# A nanobody against a PTS subunit IIA, side chain by side chain

Our starting design was a 122-residue nanobody that lay across a mostly helical face of its target, the PTS lactose/cellobiose transporter subunit IIA from Holdemania. All structures and binding effects here were predicted by a model, so experiments might tell a different story.

The target sequence: MKYTNEDLNQVAMQIILHAGNGRTILNSIFEKLDENPEHFLKEAKKEITEAHKLQTGVLQTTINDDNFHPTLLFSHAQDTLMSIYSEYHTTVNLLKLKRFLQDQPHE

The starting nanobody: EVQLVESGGGVVQPGGSLRLSCAASGFSIRLYDMYWYRQAAGIERELIASIYLPDDTDYVDSVKGRFTISRDNSENTMYLQMNSLRAEDTGLYYCASFVLSSSDPGKITRYWGQGTLVTVSS

Residues were numbered sequentially along each chain, without an antibody numbering scheme. CDR1 hydrogen-bonded to the target's His52 and Thr56, while CDR2 reached toward its Lys45, Tyr85 and Tyr88. CDR3 and part of the framework covered the area around target Leu59, Ile63 and Phe68. Each variant was built on the best design so far, which we will call the template, and compared with it.

## Leucine in place of Ile108

We began in CDR3, with leucine in place of Ile108, which rested against target Leu59 and Phe68. The variant ranked better and became the template. Leucine kept the same partners, while binder Tyr37 lost contact with target Ile63. Its different branching may have suited this hydrophobic patch, though the contacts alone did not explain the gain.

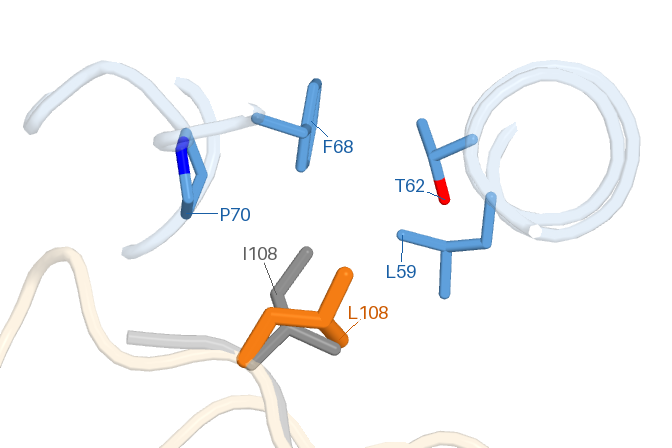
Leucine (orange) in place of Ile108 (gray), with target Leu59, Thr62, Phe68 and Pro70 in blue. Dashes in these pictures mark polar contacts in a single prediction; only those that persist from model to model count as bonds in the text.

## Tyrosine in place of Leu53

Over in CDR2, Leu53 lay against target Met82 and Tyr85. With tyrosine in its place, the design ranked worse. The ring kept target Tyr85 and hydrogen-bonded to His89, but gave up Met82, and binder Asp55 lost its salt bridge to target Lys45. The larger side chain probably nudged the loop out of a comfortable fit.

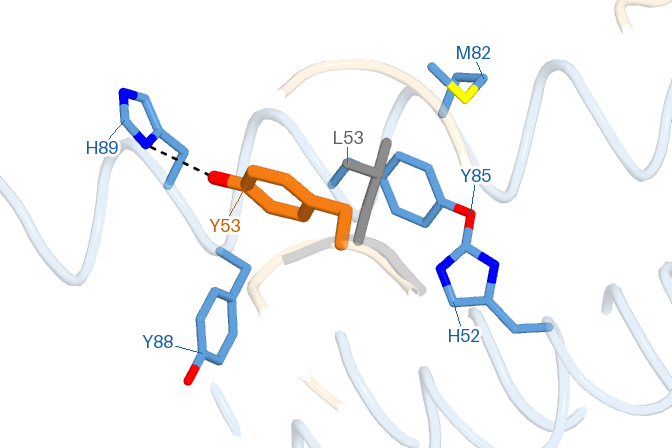
Tyrosine in place of Leu53, near target Met82, Tyr85 and His89.

## Glutamate in place of Pro54

Next door, the binder's Pro54 sat among target Lys45, Tyr85 and Tyr88. What did glutamate do in its place? It was predicted to be severely damaging. The nanobody could no longer be placed reliably, so we had no new contacts to read. Burying a charge beside aromatic rings may have cost more than the nearby lysine could repay.

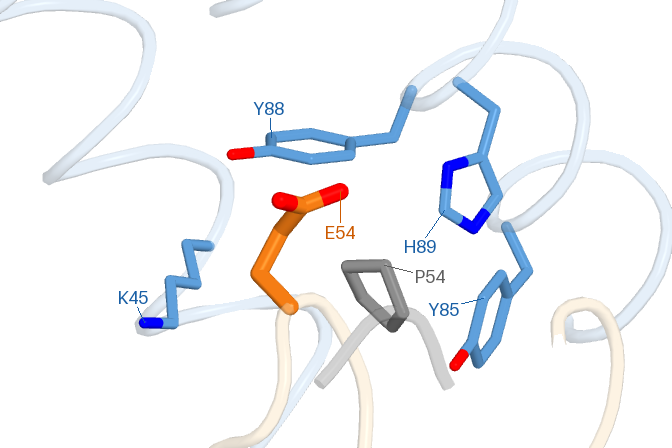
Glutamate in place of Pro54, with target Lys45, Tyr85, Tyr88 and His89.

## Threonine in place of Leu108

Back in CDR3, threonine went in place of Leu108, the partner of target Leu59 and Phe68. This variant ranked worse. Threonine left both and hydrogen-bonded to target Gln78, while binder Leu100 came away from target Pro70 and Phe74. Apparently polar gains, including a salt bridge from binder Arg110 to target Asp66, did not make up for the lost hydrophobic contact.

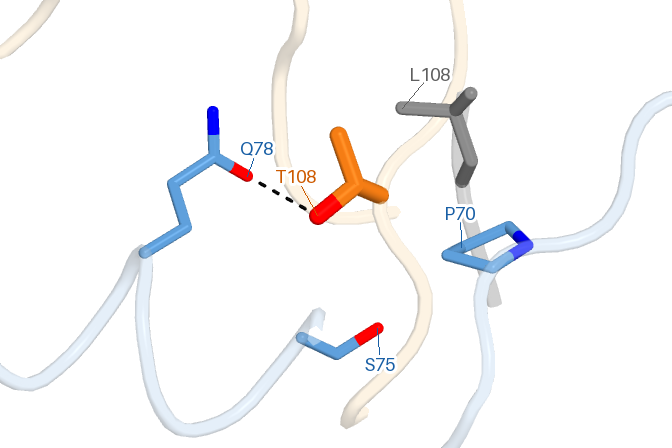
Threonine in place of Leu108, with the template overlaid on the new pose, near target Pro70, Ser75 and Gln78.

## Isoleucine in place of Pro54

Isoleucine in place of the binder's Pro54 offered a branched hydrocarbon to proline's neighbours, target Lys45, Tyr85 and Tyr88. The ranking hardly moved, and the template stayed. Isoleucine kept those neighbours and added target Ile48, but binder Asp55 lost its salt bridge to target Lys45. Gain and loss may have cancelled.

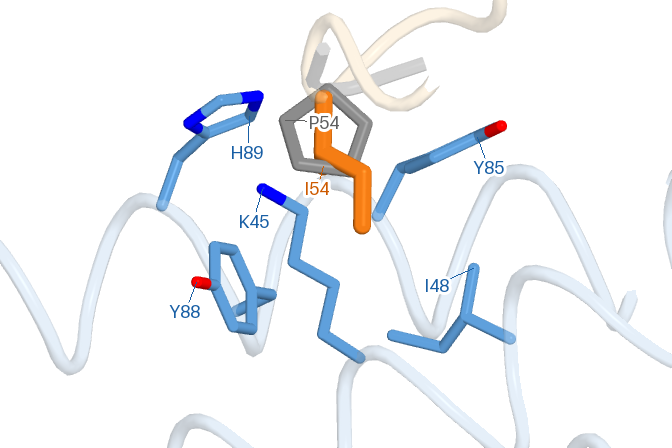
Isoleucine in place of Pro54, among target Lys45, Ile48, Tyr85 and Tyr88.

## Tryptophan in place of Pro54

Then came tryptophan in place of the binder's Pro54, facing the same lysine and tyrosines. It was predicted to be damaging. The ring also reached target Ile48 and hydrogen-bonded to Thr49, yet binder Tyr35 let go of target Thr56, and binder Tyr52 slipped off target His52. Making room for such bulk seemed to disturb the middle of the interface.

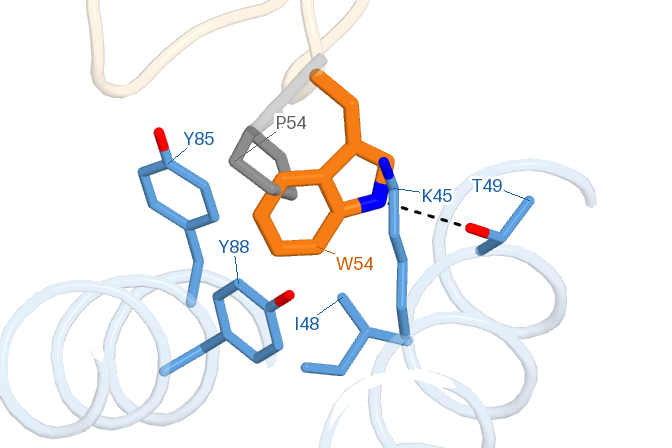
Tryptophan in place of Pro54, with target Lys45, Ile48, Thr49, Tyr85 and Tyr88.

## Glycine in place of Ser50

Ser50, in CDR2, had no lasting contact with the target. With glycine in its place, the variant ranked far worse, and no trustworthy binding arrangement emerged. Target contacts could not explain this. Perhaps serine supported the base of the loop and glycine left it too flexible.

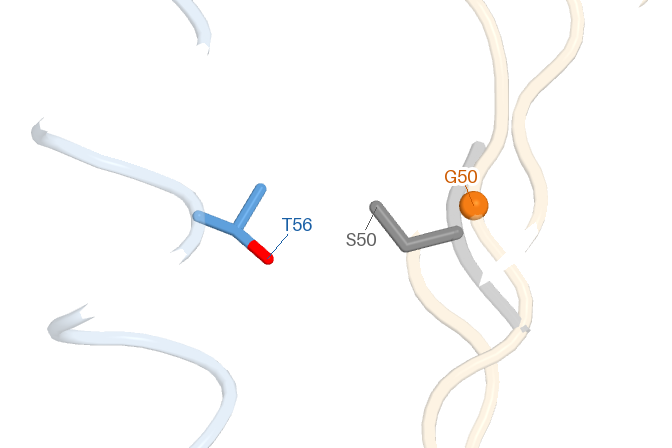
Glycine in place of Ser50, with target Thr56.

## Leucine in place of Pro54

The template still held proline against target Lys45, Tyr85 and Tyr88. Leucine in place of that Pro54 was predicted to be advantageous, and it was carried forward. It kept those contacts, added target Ile48 and made a backbone hydrogen bond to Lys45. Binder Asp56 also took over the salt bridge to that lysine from Asp55.

Remember that isoleucine and tryptophan had reached target Ile48 too, so touching it was not enough. Leucine's shape probably filled the space while letting the loop keep a polar hold on the lysine.

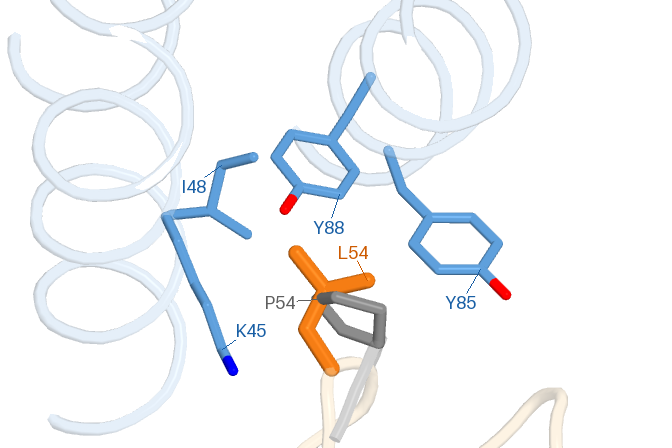
Leucine in place of Pro54, among target Lys45, Ile48, Tyr85 and Tyr88.

## Proline in place of Leu100

In CDR3, Leu100 nestled against target Pro70, Phe74 and Gln78. Proline in its place ranked far worse. It found no stable partner, and the losses spread: binder Phe98, Ser102 and Leu108 parted from target Ile63, Asp79 and Phe68, respectively. Proline restricts the backbone and lacks an amide hydrogen, so it likely distorted the loop.

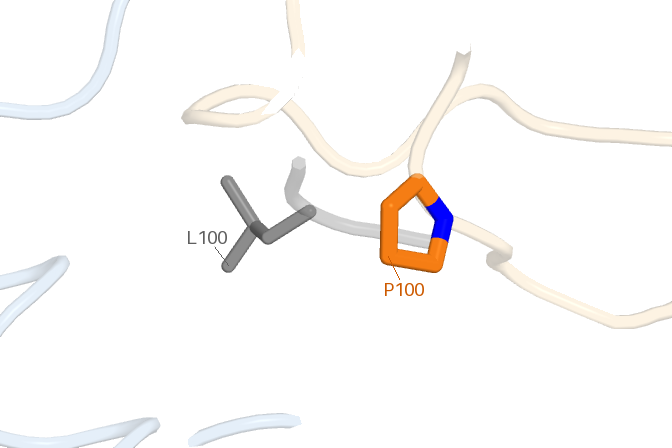
Proline in place of Leu100, with the template overlaid on the new pose.

## Threonine in place of Leu53 and tyrosine in place of Pro105

This variant paired threonine in place of CDR2's Leu53 with tyrosine in place of CDR3's Pro105. In the template, the leucine touched target His52, Met82 and Tyr85, while the proline only grazed Ser75. The pair ranked better, and both substitutions entered the template.

Threonine gave up target Met82, stayed against His52 and Tyr85, and hydrogen-bonded to the histidine. The new tyrosine merely brushed target Leu72, and binder Leu31 settled onto target Tyr85. A compact hydroxyl-bearing residue plausibly suited the histidine, but neither substitution was tried alone, so the credit could not be divided.

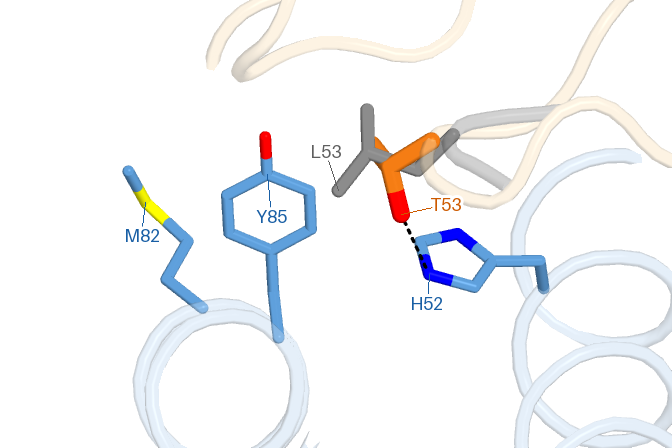
Threonine in place of Leu53, beside target His52, Met82 and Tyr85.

## Asparagine in place of Tyr52 and glutamate in place of Asp58

Within CDR2, asparagine went in place of Tyr52, which covered target Thr49, His52 and Lys53, and glutamate in place of Asp58, which just reached that lysine. Together they were predicted to be highly damaging. Glutamate formed a salt bridge with target Lys53, but asparagine retained only His52, and binder Thr53 lost its hold on that histidine. Losing the broad aromatic surface was a plausible cause, although the pairing left that unproven.

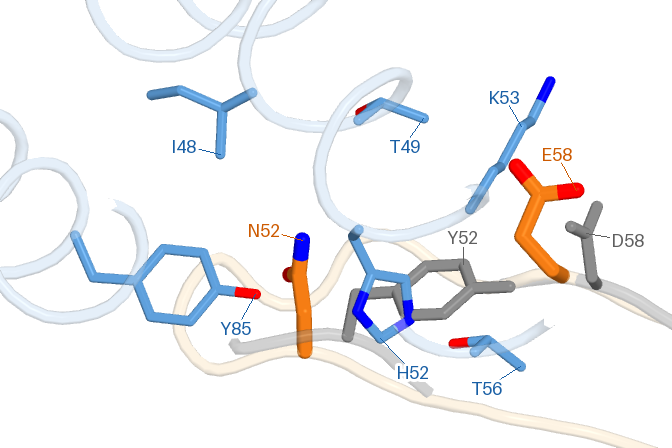
Asparagine in place of Tyr52 and glutamate in place of Asp58, near target Thr49, His52 and Lys53.

## Glutamine in place of Leu54 and valine in place of Tyr105

The binder's Leu54 was by now surrounded by target Lys45, Ile48, Tyr85, Tyr88 and His89, while its Tyr105 skimmed target Leu72. With glutamine in place of the leucine and valine in place of Tyr105, the design ranked far worse. Valine rested on target Leu72. Glutamine hydrogen-bonded to target Thr49 and His52 but abandoned Ile48, Tyr88 and His89. As with glutamate, a polar group may have been a poor match for this pocket, though valine could have contributed.

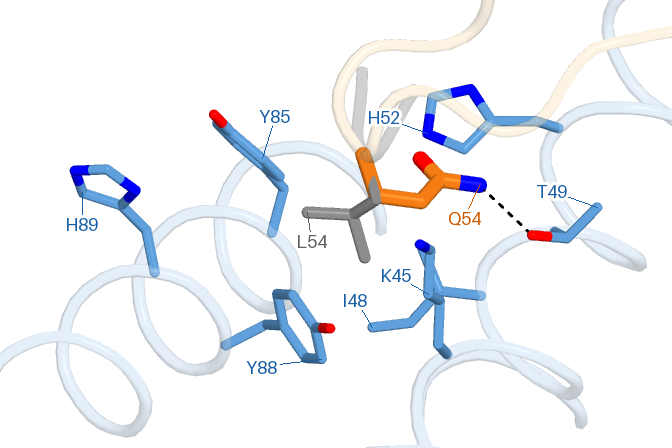
Glutamine in place of Leu54, with target Lys45, Ile48, Thr49, His52 and Tyr85.

## Lysine in place of Leu31

In CDR1, Leu31 leaned on target Tyr85. Lysine in its place was predicted to be tolerated, with no real change in rank, and the template kept leucine. The lysine left the tyrosine and made only glancing contact with target Met82, suggesting that this position contributed little.

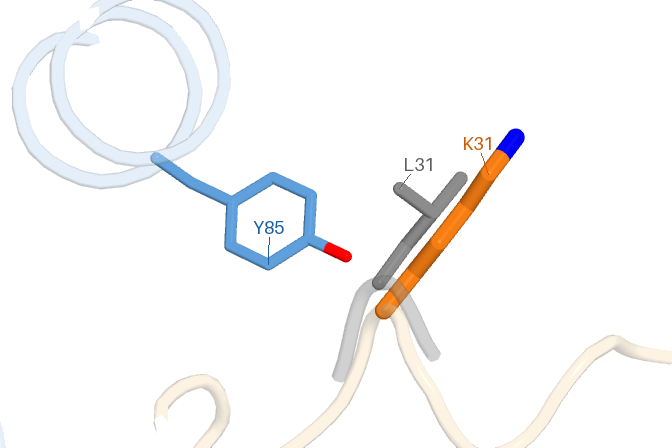
Lysine in place of Leu31, with target Tyr85.

## Asparagine in place of Arg30 and histidine in place of Ser102

Here the binder received asparagine in place of Arg30, which lightly touched target Tyr85, and histidine in place of Ser102, which hydrogen-bonded to target Asp79. The result ranked worse. Asparagine made a backbone hydrogen bond to the tyrosine, and histidine kept the bond to the aspartate while adding contact with target Ser75. These richer contacts did not account for the decline, and neither substitution could be singled out.

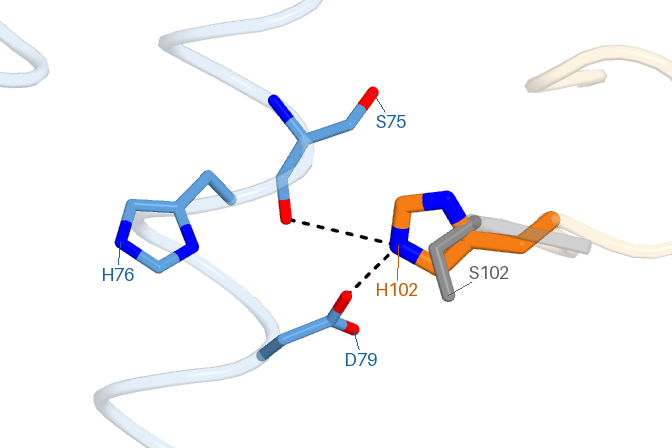
Histidine in place of Ser102, near target Ser75, His76 and Asp79.

## Threonine in place of Asp33

From the start, Asp33 of CDR1 had sat against target His52 and hydrogen-bonded to it. Threonine in its place was predicted to be strongly damaging. It made only faint contact with target His52 and Thr56, and far away, binder Leu100 lost target Pro70. The carboxylate's bond to the histidine probably helped seat the whole nanobody.

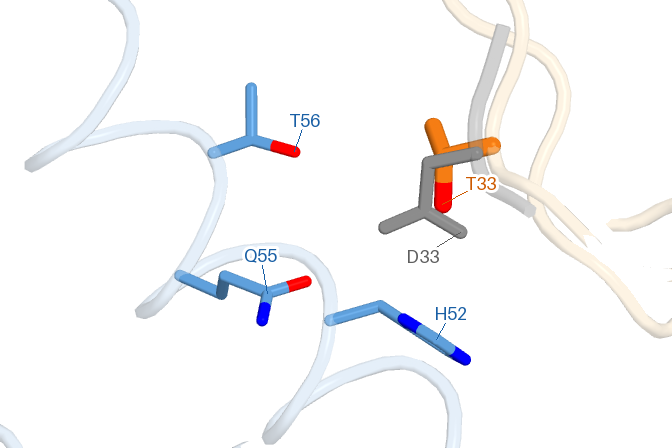
Threonine in place of Asp33, with target His52, Gln55 and Thr56.

## Phenylalanine in place of Leu100

What about phenylalanine in place of the binder's Leu100, against target Pro70, Phe74 and Gln78? It ranked about level with the template and was not adopted. The ring kept those partners and added target Leu59, while binder Arg110 stopped resting on target Thr62. There seemed to be room for a larger hydrophobic residue, but no net reward.

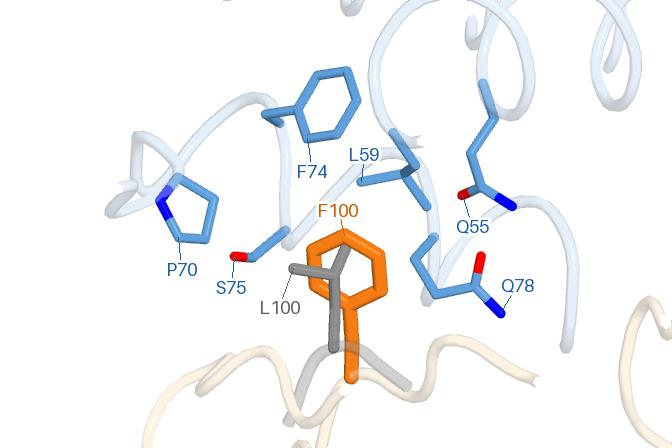
Phenylalanine in place of Leu100, among target Leu59, Pro70, Phe74 and Gln78.

## Lysine in place of Asp33

Lysine in place of the binder's Asp33 reversed the charge of a hydrogen-bonding partner of target His52. This variant ranked far worse. The nanobody sat differently, with the lysine forming a salt bridge to target Glu50. Taken with the threonine result, this suggested that the original seating relied on a short, acidic partner for the histidine.

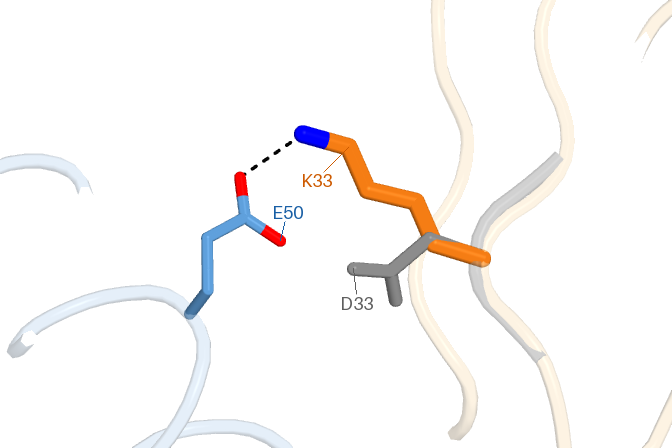
Lysine in place of Asp33, with target Glu50 and the template overlaid on the new pose.

## Proline in place of Leu100 and arginine in place of Gly106

In CDR3, proline in place of Leu100 was combined with arginine in place of Gly106. The leucine had met target Pro70, Phe74 and Gln78, and the glycine had skirted Pro70 and Ser75. The combination was predicted to be very damaging. Proline again lacked a steady partner, arginine scarcely reached target Pro70, and binder Phe98 and Leu108 again lost target Ile63 and Phe68. Since proline alone had done similar harm, it was the likely cause, and arginine brought no rescue.

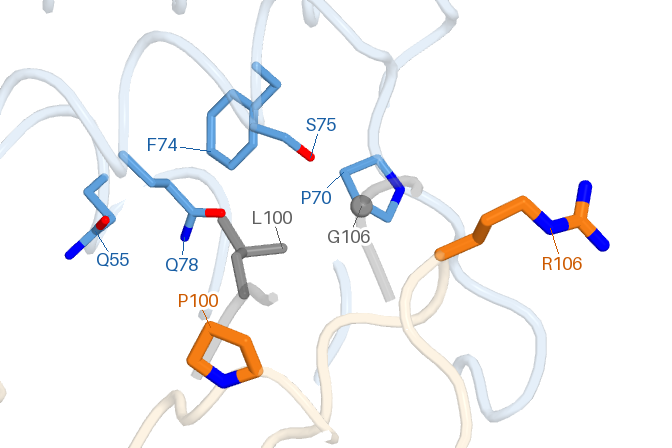
Proline in place of Leu100 and arginine in place of Gly106, with target Pro70, Phe74, Ser75 and Gln78.

## The resulting design

The best design overall carried threonine in place of Leu53, leucine in place of Pro54, tyrosine in place of Pro105 and leucine in place of Ile108. It ranked far better than the start, and its interface was predicted with confidence.

Its sequence: EVQLVESGGGVVQPGGSLRLSCAASGFSIRLYDMYWYRQAAGIERELIASIYTLDDTDYVDSVKGRFTISRDNSENTMYLQMNSLRAEDTGLYYCASFVLSSSDYGKLTRYWGQGTLVTVSS

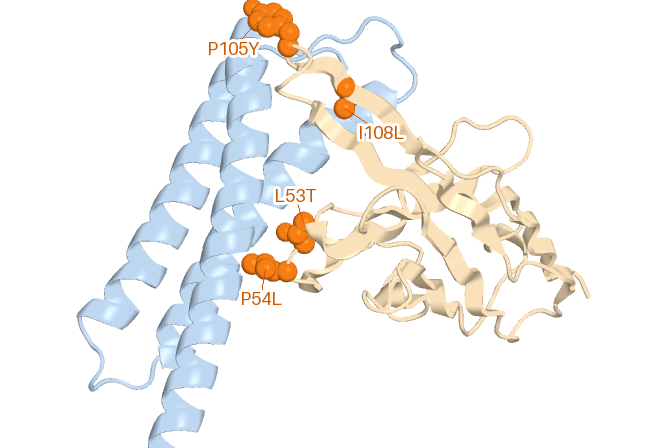
The final complex, with the target pale blue, the binder pale orange and the substituted side chains as orange spheres.

## What this target wanted from a binder

Around target His52, the predictions favored a binder with aspartate at 33 and, on evidence from paired substitutions, tyrosine at 52 and a compact threonine at 53, which arrived together with tyrosine at 105. For the pocket lined by target Lys45, Ile48, Tyr85 and Tyr88, they favored leucine at binder position 54, with binder Asp56 pairing with the lysine. Over target Leu59, Phe68, Pro70 and Phe74, they favored a hydrophobic CDR3, with leucine at 108 and leucine or phenylalanine at 100.

On the binder, they argued against glycine at 50, proline at 100, threonine or lysine at 33, large rings at 53 or 54, and polar side chains at 54 or 108. Above all, they favored keeping the established fit: a new hydrogen bond or salt bridge seldom paid when it cost a snug hydrophobic contact or the hold on target His52.